The surface this antibody fragment covers is made of helices and neighbouring loops, where acidic and basic side chains sit among hydrophobic ones. It belongs to a carrier domain-containing protein from Agrobacterium vitis.

Target sequence: MTMCDEQAQAQAQAQAQAQALVRHLIAESTEGRVDGATIEDAQGLHEFGIDSLATVSLLVSLAEKTHVDLEDFLDDLETPRSVGELVSLAKTFMLSKPIDA

Starting antibody Fv: VH: DVQLQESGPSLVKPSQTLSLTCSVTGDLKRYSLSSWIRKFPGNRLEYMGYVYGRDNAKYNPSLKSRISITRDTSKNQYYLDLNSVTTEDTATYYCANSSLEYWGQGTLVTVSA VL: DIVLTQSPATLSVTPGNSVSLSCRASQSVYTFFHWYQQKSHESPRLLIKAASESVSGIPSRFSGSGSGTDFTLSINSVETEDFGMYFCQQDFGFPKTFGGGTKLEIK

The predicted pose of the binder on its target:
């Protein structure tokens, strides 16, 4: 009975936390010039000065904070170009449960 | 599985550079991070920073320009250099993986004249 | 830096009883928050990840709860092997930061 409710709640929580994390990381990359609360999903990462190499650094930071091994995703991963794509990726990382050692 | 082990001197004099090595065995992923953490007397833990790959490092601002974390690209080894140490740098130093799930055993470094 | 404040500093408990350890963050860390145990002369051991997620190999008597700024580690029916230091840790902000620790000692 509560299984579907629990999954929907987990998805909503992951979405909210992914948005918070991504906005925080982007704001951090601008050294505070941009307030994270003003960042919108439709914006391109280039609007914040984040090029392809800086995007890799963001992905590393994202993996570090979500405790995900990036190698598990590299074969299927296209480099995100928008805030929304990065949020979607962060949500995917948060819902992943890698096997413990 | 992953195993980490710190090595280096246990005693360093003030104003010298503290240099430690982290040796990693097991499955190390290409984008995995290696981190350094230290524990001061009195049980205070401080995250020092990480390195990803050869030249992507991020450091705790509290350490400013004193710290360098690097990797030997020919080995599974990571290095910590901490310049201009004082007695306040006396601590147990740990290396760890990116998620801080796997830690080395720790090595006590005493800074004393 | 995001400051984590643990309380109490020391907690004495008779084996078999249950305890709760508190950690408060100076700003929301959502669930980017973890609990560690450290016994004398050992490395930290991860107990709970992401505020409430179990970790393989950790006894089920350990559980975590909370989100945002207020977090609790619960130990049901404490065993003598549980004594030692307990640390909370956040990784929402950089640098990662740790709480000052709670010493759990057997009464």
């Amino acid at each position: 009975m509560t299984m579907c409710d629990e999954q929907a709640q987990a998805q909503a929580q992951a979405q909210a936390q992914a948005q918070a994390l991504v906005r925080h990381l982007i704001a951090e990359s601008t050294e505070g010039r941009v307030d994270g609360a003003t960042i919108e999903d439709a914006q391109g990462l280039h609007e914040f000065g984040i090029d392809s190499l800086a995007t890799v650094s963001l992905l590393v930071s994202l993996a570090e904070k979500t405790h995900v091994d990036l190698e598990d995703f590299l074969d299927d991963l296209e480099t995100p170009r928008s805030v929304g794509e990065l949020v979607s990726l962060a949500k995917t990382f948060m819902l992943s449960k890698p096997i413990d050692a | 599985d992953v195993q980490l082990q710190e090595s280096g001197p246990s005693l360093v004099k003030p104003s010298q550079t503290l240099s430690l090595t982290c040796s990693v065995t097991g499955d190390l992923k290409r984008y995995s991070l290696s981190s350094w953490i230290r524990k001061f007397p009195g049980n205070r833990l401080e995250y020092m920073g990480y390195v990803y790959g050869r030249d992507n490092a991020k450091y705790n601002p509290s350490l400013k320009s004193r710290i360098s974390i690097t990797r030997d690209t020919s080995k599974n080894q990571y290095y910590l250099d901490l310049n201009s140490v004082t007695t306040e740098d006396t601590a147990t130093y740990y290396c760890a993986n990116s998620s801080l799930e796997y830690w080395g055993q720790g090595t006590l470094v005493t800074v004393s004249a | 830096d995001i400051v984590l404040t643990q309380s109490p500093a020391t907690l004495s408990v008779t084996p078999g009883n249950s305890v709760s350890l508190s950690c408060r963050a100076s700003q929301s860390v959502y669930t980017f928050f973890h609990w560690y145990q450290q016994k004398s002369h050992e490395s930290p051991r991860l107990l709970i990840k992401a505020a409430s997620e179990s970790v393989s190999g950790i006894p089920s008597r350990f559980s975590g709860s909370g989100s945002g700024t207020d977090f609790t580690l619960s130990i049901n029916s404490v065993e003598t092997e549980d004594f030692g230091m307990y640390f909370c840790q956040q990784d929402f902000g950089f640098p990662k930061t740790f709480g000052g620790g709670t010493k759990l000692e057997i009464k």

All structures and binding outcomes here are computed predictions, with no assay behind them. Numbering runs sequentially along each chain, not by an antibody scheme. Binder residues are marked VH or VL, and unmarked residues are the target's. Each candidate is made from the running best and compared with it.

The first candidate, VH Tyr31Leu in CDR-H1, is predicted to bind more tightly and becomes the running best. Neither side chain holds a steady contact with the target, so the contacts leave this gain unexplained.

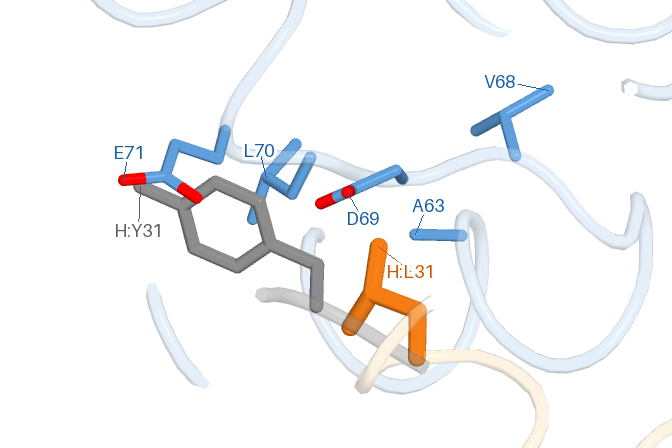
VH Tyr31Leu near Val68, Asp69 and Leu70, with the old binder overlaid on the new pose, the old side chain gray, the new one orange and target residues blue. Here and below, any dashes link polar atoms that lie close in one sampled model; some don't hold up in repeat predictions, and the text doesn't count them.

With VH Leu33Phe, in the same loop, the modelled interaction gets much stronger. The leucine has no lasting contact in the running best, whereas the phenylalanine lies against Val60, Ala63 and Glu64. A broad ring probably covers this helix face better. Nearby, VH Ser32 and VH Tyr52 gain contacts with Asp69, and VH Ser98 hydrogen-bonds to the Glu64 backbone. The change is kept.

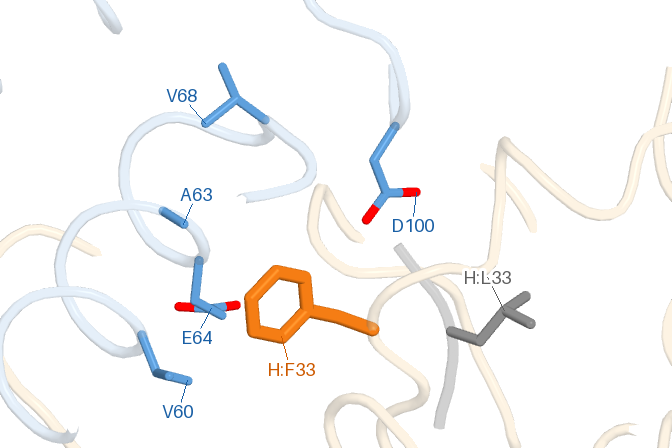
VH Leu33Phe with Val60, Ala63 and Glu64.

VL Phe94Leu, in CDR-L3, weakens predicted binding and is dropped. Both side chains only graze His24, Glu28 and Lys65, so the cost may be indirect: among other shifts, VH Lys58 loses its salt bridge to Glu28.

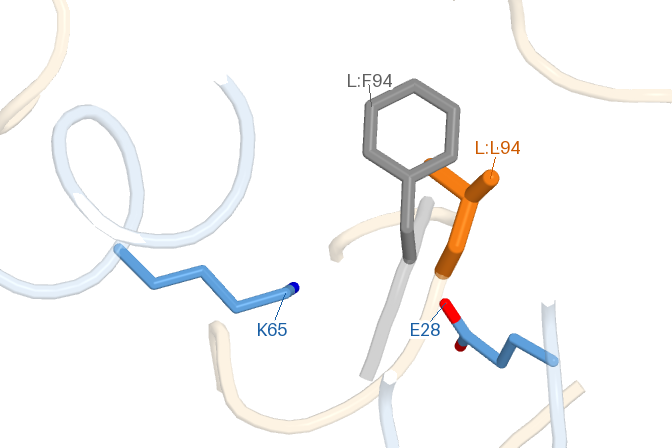
VL Phe94Leu beside Glu28 and Lys65.

Next comes VL Val55Met in CDR-L2, which leaves the modelled interaction about the same. Neither residue settles against the target, and the valine stays.

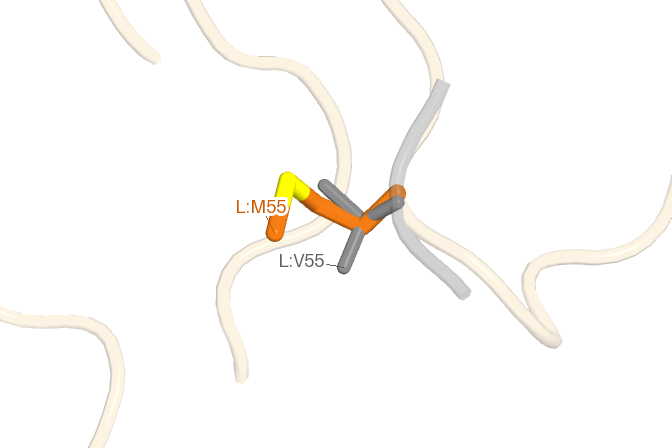
VL Val55Met, with no target residue close enough to draw.

Back in CDR-H1, VH Phe33Trp is predicted to bind more weakly. Tryptophan still covers Val60, Ala63 and Glu64, and even adds a hydrogen bond to the Val68 backbone. However, VH Lys29 loses its salt bridge to Asp72, and VH Ser98 its bond to the Glu64 backbone. The larger ring may unsettle its neighbours. Phenylalanine remains.

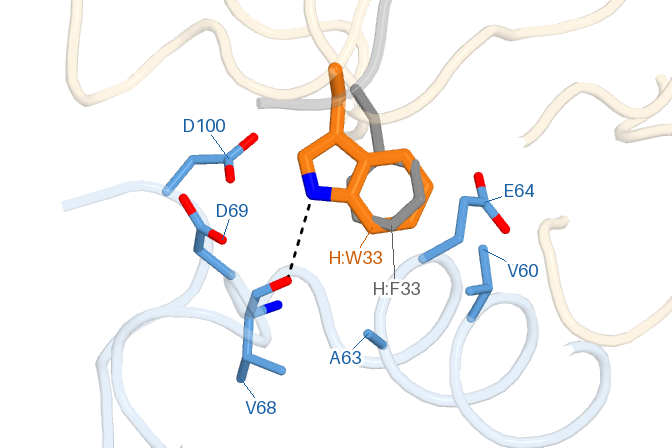
VH Phe33Trp among Val60, Ala63, Glu64 and Val68.

VL Phe92Tyr, in CDR-L3, makes the modelled interaction much weaker and is discarded. Phenylalanine rests on Ala20, Leu21 and His24 while its backbone bonds to Lys65. Tyrosine preserves most of this, but trades packing against Ala20 for a hydrogen bond to that residue's backbone. Plausibly, the new bond does not repay the cost of taking a hydroxyl out of water.

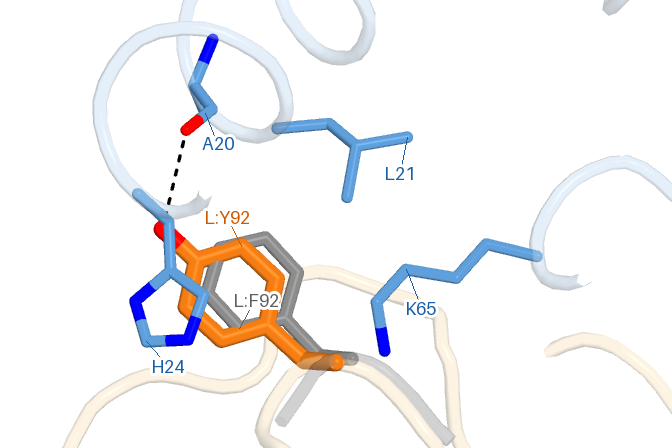
VL Phe92Tyr with Ala20, Leu21, His24 and Lys65.

The next candidate pairs VH Arg30Ile in CDR-H1 with VH Glu101Leu in CDR-H3, and is predicted to bind more tightly. The old side chains merely brush the target's C-terminal tail, while both new ones pack against Asp100. Closer packing may help, as may removing a negative charge near an acidic residue, but this candidate cannot separate the two changes. Both enter the running best.

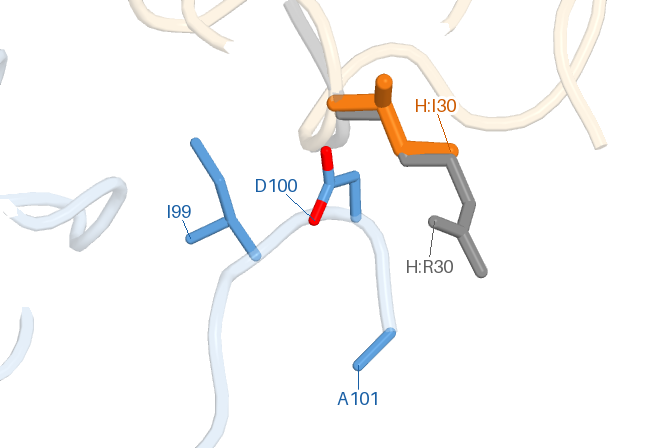
VH Arg30Ile near Ile99, Asp100 and Ala101.

After VL Phe32Asn in CDR-L1, predicted binding is far weaker. The phenylalanine sits against Gln17 and Leu21, a surface that a small polar amide probably cannot cover. The variant cannot be placed reliably on the target, so its contacts are unknown, and it is set aside.

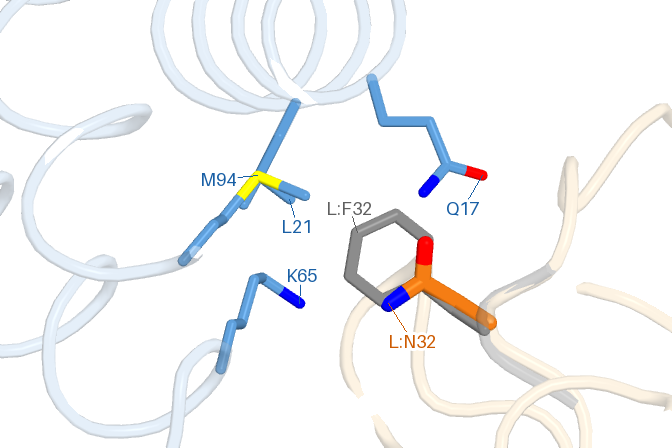
VL Phe32Asn overlaid on the earlier design's pose, with Gln17, Leu21, Lys65 and Met94.

In CDR-H2, VH Asn56Tyr makes little difference to predicted binding. Tyrosine keeps the asparagine's contact with Val60 and also reaches Ser57, but touching more surface brings no clear benefit here. The running best stands.

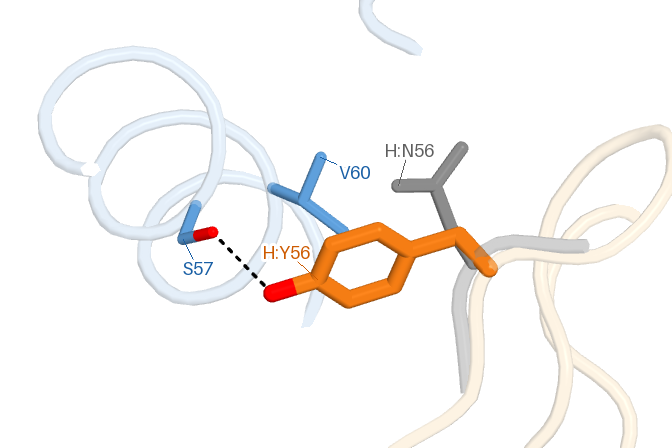
VH Asn56Tyr beside Ser57 and Val60.

When VH Tyr52Phe in CDR-H2 is combined with VH Ser99Gly in CDR-H3, the modelled interaction gets much weaker. The phenylalanine still meets Val60 and Leu70, but lacks the tyrosine's hydrogen bonds to Asp69 and the backbone of Leu70 and Glu71. Glycine gives up the serine's bond to Asp100 and most of its contact with His67. Either loss could matter, and neither change is kept.

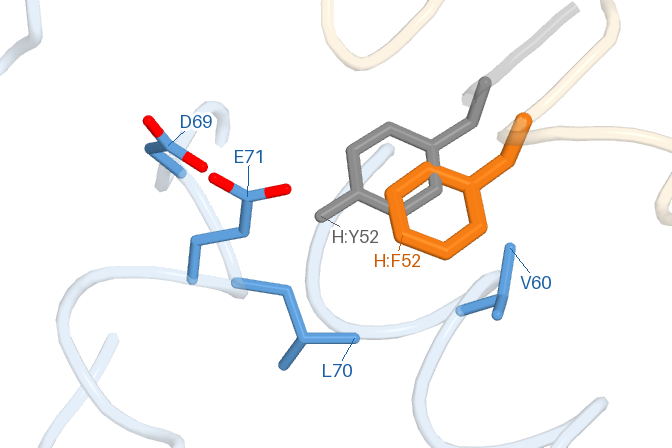
VH Tyr52Phe with Val60, Asp69, Leu70 and Glu71.

A candidate with only VH Ser99Ile is predicted to bind more weakly. Isoleucine touches both His67 and Asp100, but its side chain cannot donate the hydrogen bond that serine gives Asp100. Glycine lacks that bond too, which suggests the hydroxyl is useful. Serine stays.

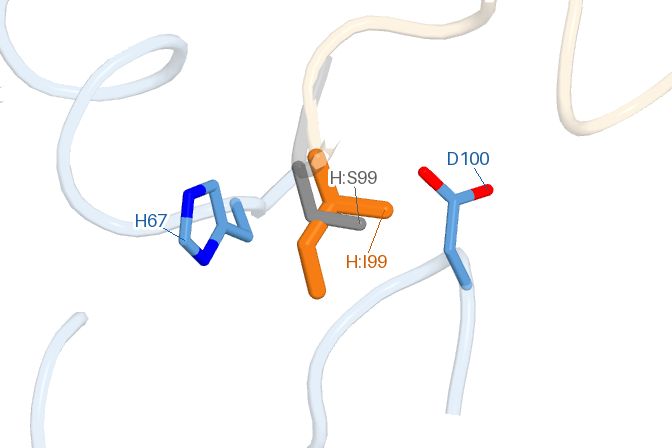
VH Ser99Ile near His67 and Asp100.

Predicted binding holds roughly level with VL Asp91Tyr in CDR-L3. Aspartate only skims Lys65 and His67, whereas tyrosine leans on His67. Meanwhile VH Ser98 switches its hydrogen bonding from His67 to Glu64, so gains and losses may cancel. The change is not adopted.

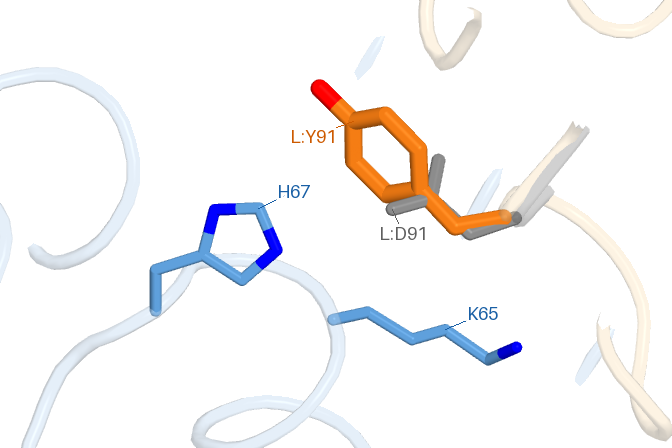
VL Asp91Tyr beside Lys65 and His67.

VH Tyr52Asp, in CDR-H2, sharply weakens the modelled interaction and is dropped. Aspartate scarcely reaches Val60 and loses the tyrosine's hold on Asp69, Leu70 and Glu71. It is probably too short, and its negative charge is a poor match for that acidic stretch.

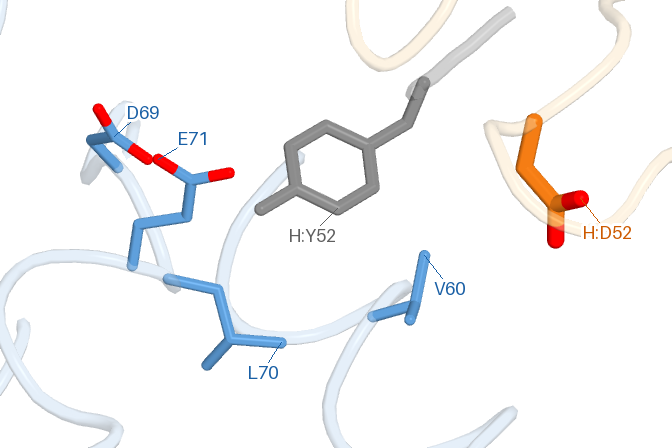
VH Tyr52Asp with Val60, Asp69, Leu70 and Glu71.

With VH Leu101Asp in CDR-H3, the antibody is predicted to bind more weakly. Leucine's packing against Asp100 gives way to two carboxylates close together. Repulsion is a likely cause, consistent with the earlier gain when glutamate left this position. Leucine is retained.

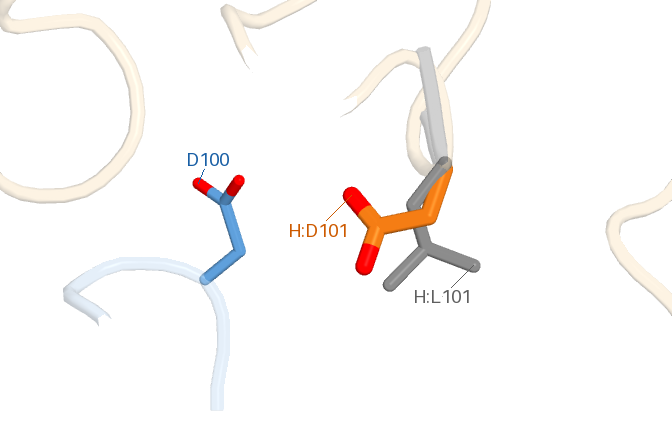
VH Leu101Asp next to Asp100.

VH Ser98Leu, in the same loop, makes predicted binding much weaker. Leucine contacts Glu64 and His67 but forfeits the serine's hydrogen bond to His67, and VH Leu101 comes away from Asp100. The site seems to suit a small polar residue, and the serine stays.

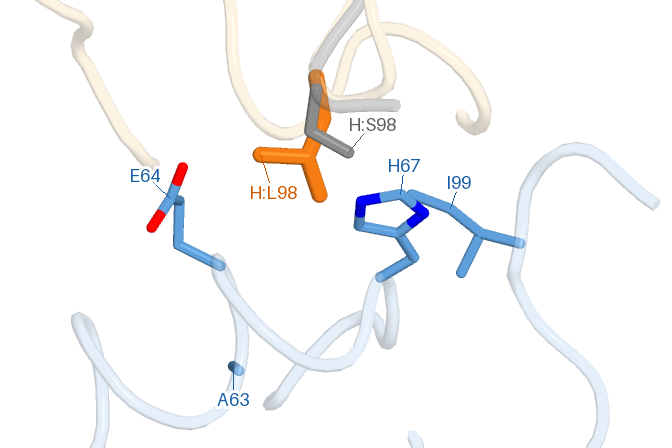
VH Ser98Leu among Ala63, Glu64, His67 and Ile99.

The best design overall carries VH Arg30Ile, VH Tyr31Leu, VH Leu33Phe and VH Glu101Leu, with VL unchanged. It is predicted to bind far more tightly than the start, and its interface is modelled with confidence.

Final sequence: VH: DVQLQESGPSLVKPSQTLSLTCSVTGDLKILSFSSWIRKFPGNRLEYMGYVYGRDNAKYNPSLKSRISITRDTSKNQYYLDLNSVTTEDTATYYCANSSLLYWGQGTLVTVSA VL: DIVLTQSPATLSVTPGNSVSLSCRASQSVYTFFHWYQQKSHESPRLLIKAASESVSGIPSRFSGSGSGTDFTLSINSVETEDFGMYFCQQDFGFPKTFGGGTKLEIK

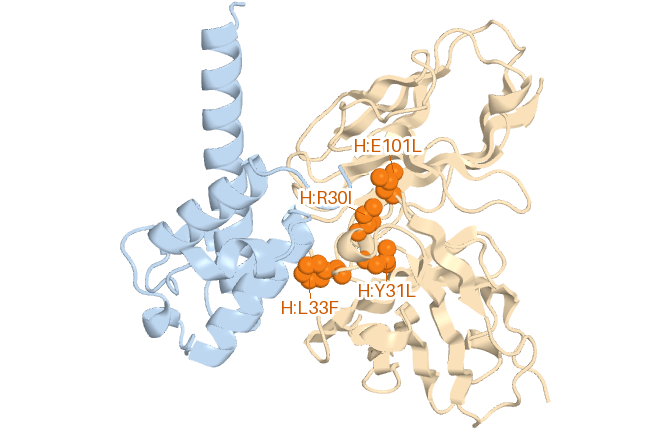
The whole final complex, with the target pale blue, the binder pale orange and side chains that differ from the start as orange spheres.

For this target, the predictions favor well-fitted aromatic rings on the helices: VH Phe33 against Val60, Ala63 and Glu64, VL Phe32 against Gln17 and Leu21, and VL Phe92 against Ala20, Leu21 and His24. Around the loops they favor hydroxyl groups, with VH Tyr52 bonding to the stretch from Asp69 to Glu71, VH Ser98 to His67 and VH Ser99 to Asp100. Aliphatic side chains at VH 30 and VH 101, introduced together, also suit the area around Asp100. Lysines at VH 29, VH 58 and VL 96 pair with the target's acidic residues, though no candidate tests them.

The predictions argue against acidic side chains at VH 52 or VH 101, bulky hydrophobic ones at VH 98 or VH 99, and smaller replacements for the rings at VL 32 or VL 94. They also prefer plain phenylalanine to tryptophan at VH 33 and to tyrosine at VL 92, even though each alternative offers a new hydrogen bond.